The binder covers a face of the target made mostly of β-strands and their neighboring loops, where nonpolar and aromatic side chains lie among arginines. The target is a DUF3122 domain-containing protein from Cyanophyceae, and the binder is a 63-residue minibinder.

Target sequence: MSRIRTGFYYRFSPAHLDKQRCRVWLCGWLAIALLLFGSPSAASASTHRYSEAGDRVLWRSLQTLRDEHQTAWQIVFYKRMKAGETDSLNLRLVGFPGGAELTRQPLTISTRDGQTWTAFPVTDTPLPNTAGEYDLRPVMFELNGNPAIELYLPTAEPLKLTVPPFVIQEWKTVAQKAS

Starting binder: MEEYYIPPIKVDGKDLTLFIRKKGNEYSFYVYSFEEGKFLGYRTEVDIKSEDVVDVRGYEIEQ

Predicted starting complex, target first:
């Protein structure tokens, strides 16, 4: 039995609208896009604290980074605490749907001077097949300073994503939050 | 191909991120929820065929 897919189609023709109303409508969409696209500094202003259910607190660092093929990834490093104690320290990678799929293999992490780690997947998080989440406690405990690191994504074809030093500094700031 | 993320905003208790992919005159939009760990709703595709013709399509997101 084949699956029934739902979707929609709409064809908009500005020629059927008053040119003044069409221009006002298009300007409205442009204004919404400008509010949504924000300044580059808004995108780089990137840490936030959340209260969660069960008296949990979450701090996250959110960045957009590009892999070696210039494909964009949302990169979220977060610390979750319960009763002042660290519950998790995780990295979530989120790619576009239909992009490179992340297998359930560990993430390999290295520095340019040859230090390496294996970050194991957090298996209890239901994510899209182009997203993954990894335990970064061993990395953050052992990493000295703020070197750039290389992420070797567990994709079918080898794929590298570089995390620059300013992002590592931000991750360390998040990891040090007490509350 | 050009790919963009809009910084998340809080909507109805959810931290939502807009993912945008541009290929020529074709734009795809996705909404991602950090708390739910998934993409919400449809992939919305906008295809600007000419100054006078714009197609808007929605597709289920396979994830």
């Amino acid at each position: 039995m084949s699956r029934i897919r739902t979707g929609f189609y709409y064809r908009f023709s500005p020629a059927h609208l008053d040119k003044q109303r069409c221009r006002v409508w298009l300007c409205g969409w442009l204004a919404i896009a400008l509010l949504l696209f924000g300044s580059p500094s808004a995108a780089s202003a990137s840490t936030h604290r959340y209260s969660e259910a069960g008296d949990r607190v979450l701090w996250r660092s959110l960045q957009t980074l590009r892999d070696e093929h210039q494909t964009a990834w949302q990169i979220v490093f977060y610390k979750r605490m319960k009763a002042g104690e660290t519950d998790s320290l995780n990295l979530r990678l989120v790619g576009f749907p239909g992009g490179a799929e992340l297998t359930r293999q560990p993430l390999t992490i290295s520095t340019r001077d040859g230090q390496t780690w294996t970050a194991f997947p957090v298996t209890d998080t239901p994510l899209p097949n182009t997203a993954g989440e990894y335990d970064l406690r061993p990395v953050m405990f052992e990493l000295n300073g703020n070197p750039a690191i290389e992420l070797y994504l567990p994709t079918a074809e080898p794929l590298k994503l570089t995390v620059p030093p300013f992002v590592i500094q931000e991750w360390k700031t998040v990891a040090q939050k007490a509350s | 191909m050009e790919e963009y993320y809009i910084p998340p905003i809080k909507v109805d208790g959810k931290d939502l991120t807009l993912f945008i992919r541009k290929k020529g005159n074709e734009y795809s939009f996705y909404v991602y929820s950090f708390e739910e760990g998934k993409f919400l709703g449809y992939r919305t595709e906008v295809d600007i065929k000419s100054e006078d013709v714009v197609d808007v399509r929605g597709y289920e997101i396979e994830q």

All structures and binding changes here are computed predictions, not measurements. Each candidate makes one or more swaps in the parent, the best binder so far, and is compared with it.

## Candidate 1: E62S

What is the net effect of E62S on binding? A predicted net loss. Neither glutamate nor serine at this binder loop position keeps steady contact with the target. Binder E3 loses its packing against target T71, but nothing local explains the result.

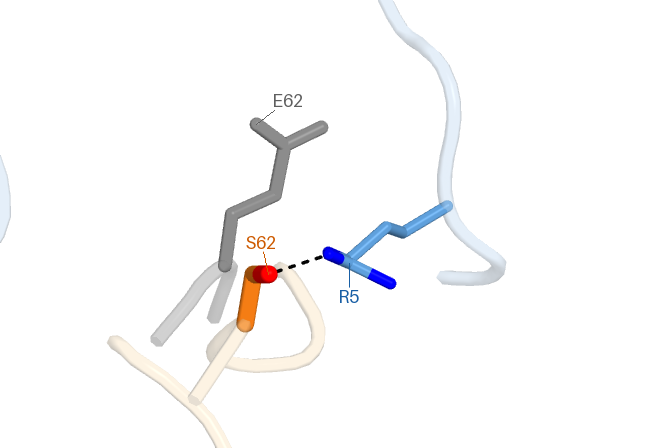
E62S near target R5, with the old side chain gray, the new one orange and target residues blue. Throughout, dashed lines are the polar contacts of just the one model drawn; only those that persist from model to model count as bonds in the text.

## Candidate 2: E51Q

How does E51Q alter the interaction? The modelled interaction is diminished. The binder's loop glutamate grazes target P14, while the neutral glutamine grazes target D18 and C22. Losses elsewhere, including binder V54's packing against target F12, may matter more.

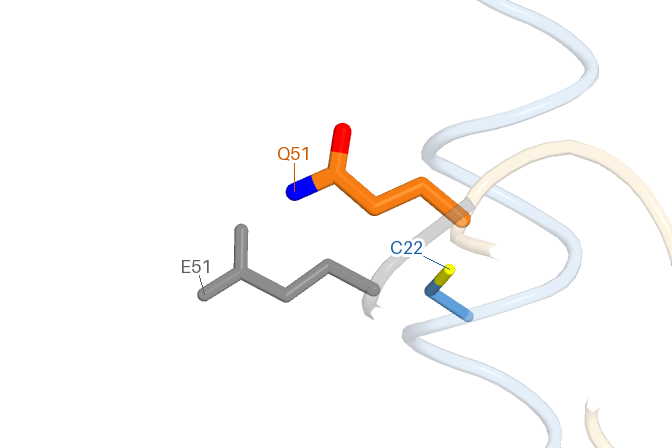
E51Q beside target C22.

## Candidate 3: G58E

Does G58E strengthen the binder's hold? No, predicted binding gets much weaker. G58, in the binder's sixth strand, pairs backbone to backbone with target F8, and the variant cannot be placed reliably. This pairing may leave no room for a long, charged side chain.

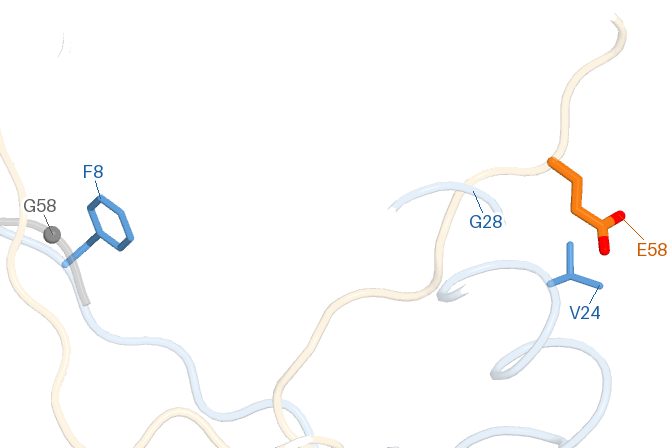
G58E laid onto the parent's pose, with target F8, V24 and G28.

## Candidate 4: Q63Y

Is binding lost with Q63Y? Yes, computed binding declines sharply. The binder's last residue still rests against target P128 but loses its backbone hydrogen bond to target N129, and binder I61 leaves target P97. New polar contacts elsewhere apparently fail to compensate.

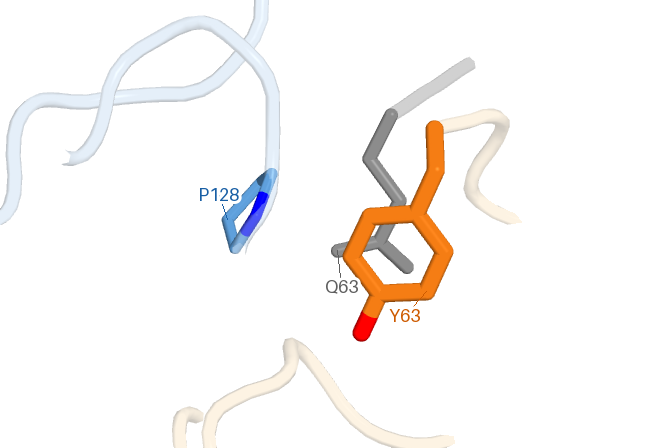
Q63Y beside target P128.

## Candidate 5: K49D

Is K49D expected to strengthen, weaken or preserve binding? It weakens binding, by this estimate. Lysine in the binder's fifth strand only brushes target R11, and aspartate makes no lasting contact despite its complementary charge. Binder Y5 loses contacts with target A72, W73 and F96, suggesting an indirect cost.

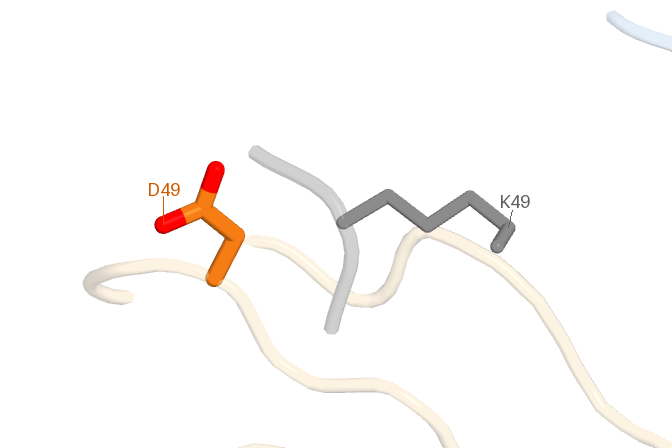
K49D, with the old binder laid onto the new pose.

## Candidate 6: F34Y + F39Y

Does F34Y + F39Y raise, lower or preserve binding? It greatly lowers predicted binding. In the parent, binder F34 nestles among target L58, V76, Y78 and R92, while binder F39 covers target V94, P97 and P128. The variant has no dependable placement. The added hydroxyls may suit these largely nonpolar patches poorly, but neither swap can be blamed alone.

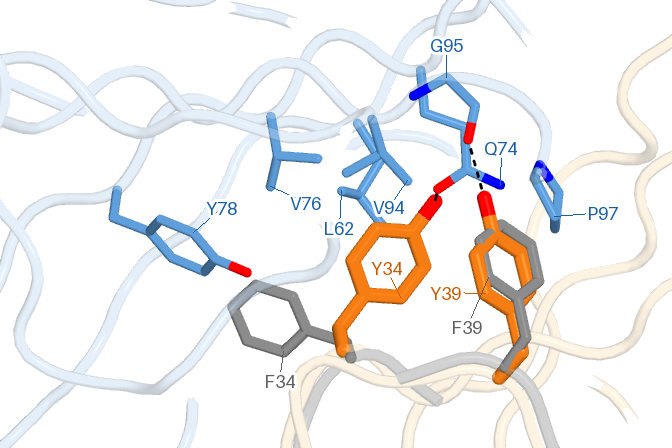
F34Y + F39Y with target V76, Y78, V94 and P97.

## Candidate 7: F19D

What net effect does F19D have? A large predicted loss of binding. F19, in the binder's second strand, lies against target Q74, V94 and F96. With aspartate the bound arrangement is uncertain, probably because a short, charged group replaces a ring on a mostly greasy surface.

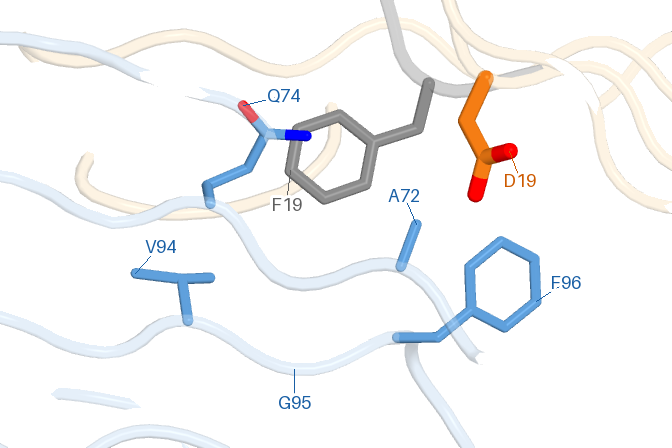
F19D with target Q74, V94 and F96.

## Candidate 8: F34H

How does F34H change the interaction? It is greatly diminished in the prediction, and no reliable complex emerges. Histidine keeps a ring in this binder loop, but a smaller, more polar one that likely fits less well against target L58, V76 and Y78.

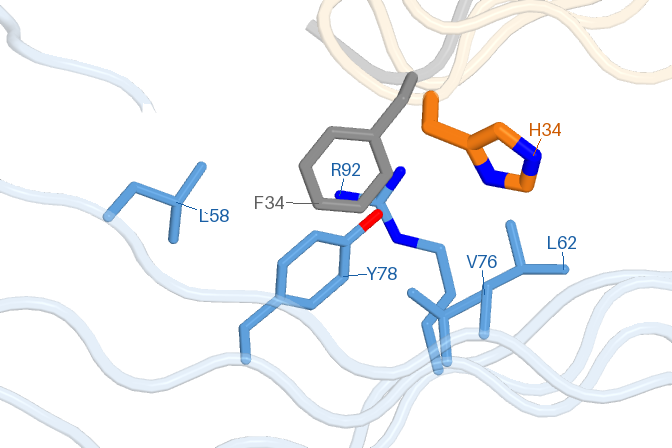
F34H with target L58, V76, Y78 and R92.

## Candidate 9: V53E

Does V53E tighten the binder's hold? Yes, it greatly strengthens predicted binding. Valine in the binder's sixth strand leans on target R11. Glutamate keeps that packing and adds a salt bridge, which plausibly outweighs the contacts lost by binder E3 and Y5. This candidate becomes the parent.

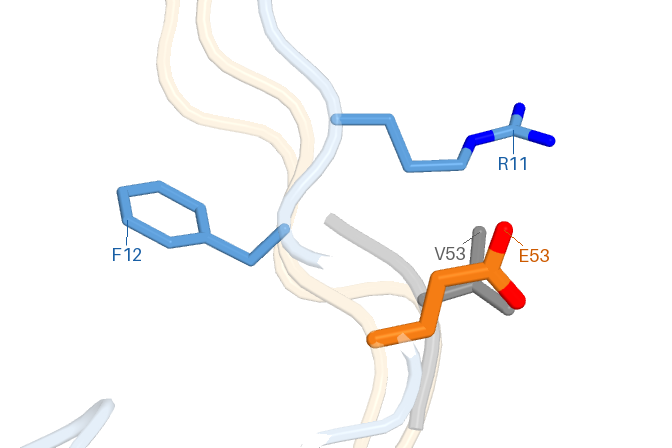
V53E with target R11 and F12.

## Candidate 10: F34S

Is binding lost with F34S? Yes, modelled binding declines steeply. In this parent, binder F34 touches target Y50, L58, V76, Y78 and R92. Small, polar serine presumably cannot fill that space, and the binder's position becomes uncertain.

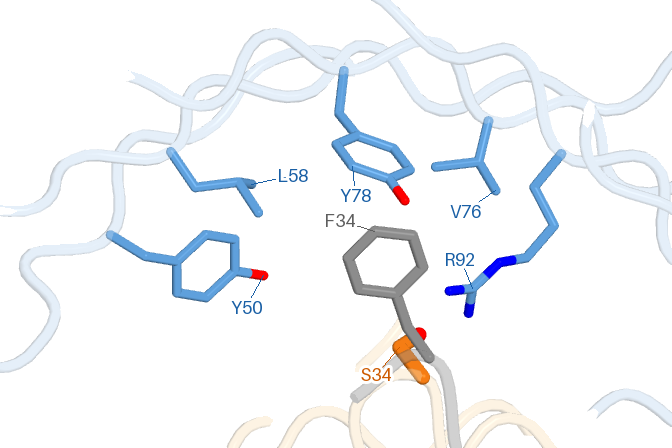
F34S with target Y50, L58, V76, Y78 and R92.

## Candidate 11: P7I

What is the best estimate for P7I: stronger, weaker or preserved binding? Stronger, by this prediction. Proline in the binder's first strand has no steady target partner, whereas isoleucine meets target F37. Added nonpolar contact and a more strand-friendly backbone may both help, though the binder also shifts and its D15 loses a salt bridge to target R60. P7I is carried forward.

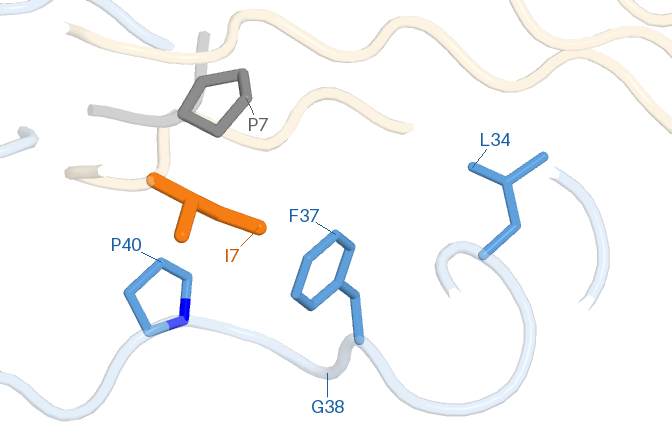
P7I with target L34, F37, G38 and P40.

## Candidate 12: F19H + F39L

Does F19H + F39L raise, lower or preserve binding? It lowers computed binding substantially. Binder H19 keeps target F96 but trades target V94 for Q74. Binder L39 keeps target P97 but loses V94 and P128. The pose moves, and reduced nonpolar coverage is a likely cause, with each swap's share unknown.

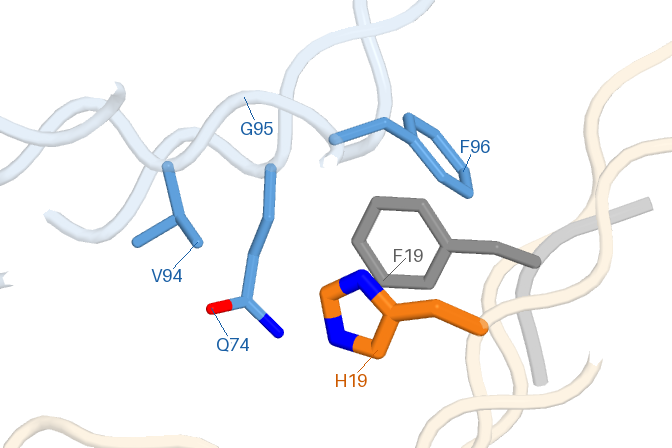
F19H with target Q74, V94, G95 and F96.

## Candidate 13: F19A + I61V

What is the net effect of F19A + I61V? A large loss in expected binding. Binder A19 reaches target F96 but no longer V94, while valine in the binder's terminal loop touches target P97 as isoleucine does. The binder shifts, rearranging its first-strand contacts. The missing ring is the likelier culprit, though this pair does not isolate it.

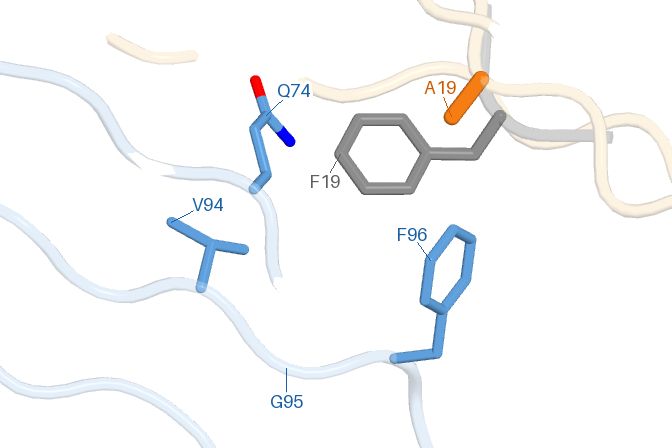
F19A with target Q74, V94, G95 and F96.

## Candidate 14: Y4N + I6T

How does Y4N + I6T alter the interaction? It leaves the predicted interaction about the same. In the binder's first strand, N4 adds hydrogen bonds to target R66 and the backbone of A72. Binder T6 adds one to target T64 but gives up isoleucine's packing against target A72, W73, Q74 and F96. Polar gains may balance packing losses in the shifted pose. The parent stays.

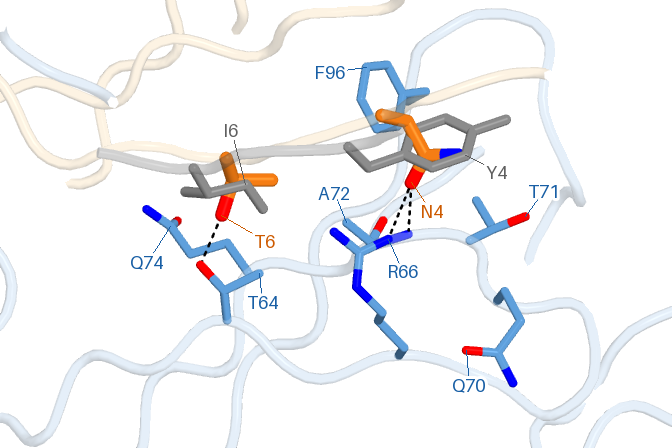
Y4N + I6T with target T64, R66, T71, A72 and F96.

## Candidate 15: F19E

Does F19E strengthen the binder's hold? No, modelled binding gets far weaker. Glutamate hydrogen-bonds to target Q74 and still touches target F96, but loses V94. The new bond seems poor compensation for putting a charge on this nonpolar patch, and hydrogen bonds elsewhere also disappear.

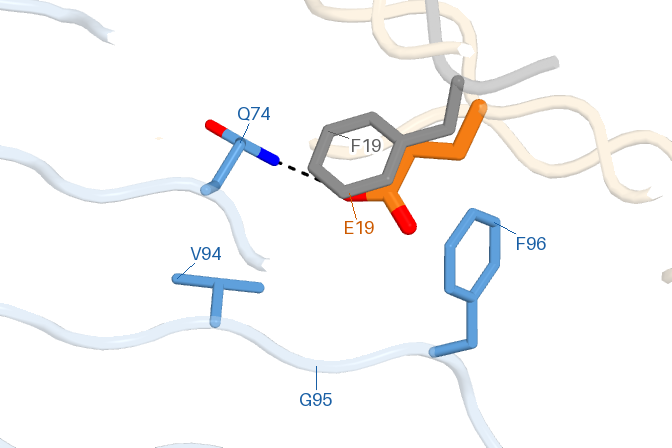
F19E with target Q74, V94, G95 and F96.

## Candidate 16: F29V + G41P

Is binding lost with F29V + G41P? No, a gain is predicted. Neither binder position, 29 in the third strand or 41 in a loop, holds steady contact with the target before or after. The pose shifts, bringing binder Y5 onto target F12 and L17, and binder I7 onto target Y10, while some other contacts lapse. The benefit appears indirect and cannot be assigned to either swap. Both are kept.

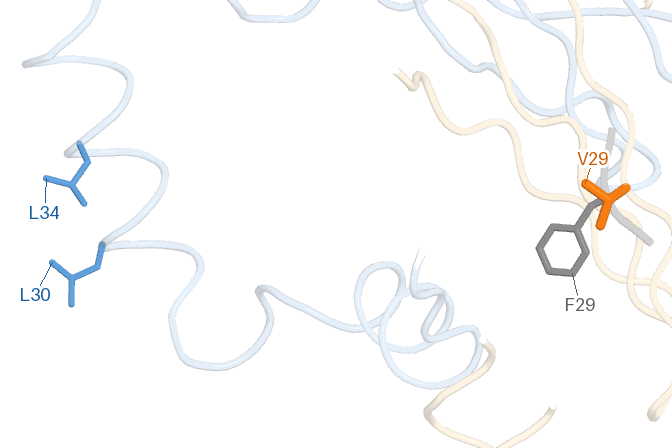
F29V with target L30 and L34.

## What this target wants

The best design overall is candidate 16, which carries P7I + F29V + G41P + V53E. It has a confidently modelled interface and is predicted to bind far better than the start.

Final binder: MEEYYIIPIKVDGKDLTLFIRKKGNEYSVYVYSFEEGKFLPYRTEVDIKSEDEVDVRGYEIEQ

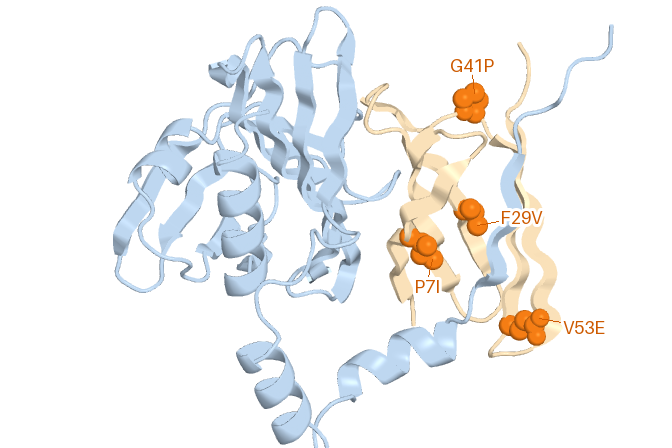
The final complex, with the target pale blue, the binder pale orange and side chains that differ from the start as orange spheres.

The predictions favor phenylalanine at binder position 19, against target V94 and F96, and at binder position 34, against target L58, V76, Y78 and R92. Every candidate replacing either fares far worse, so smaller, more polar or charged side chains are best avoided there. Binder F39 also looks worth keeping, although it is only changed alongside another swap.

Along the binder's sixth strand, the predictions favor backbone pairing with target F8, Y10 and F12, glycine over glutamate at binder position 58, and glutamate at binder position 53 to join D55 in bridging to target R11. Charge needs precise placement, since aspartate at binder position 49 forms no such bridge.

They also favor isoleucine over proline at binder position 7, and binder V29 and P41 as a pair, while binder positions 4 and 6 together tolerate polar side chains that form hydrogen bonds. Peripheral positions are not automatically free to change: the swaps at binder E51, E62 and especially Q63 all reduce predicted binding.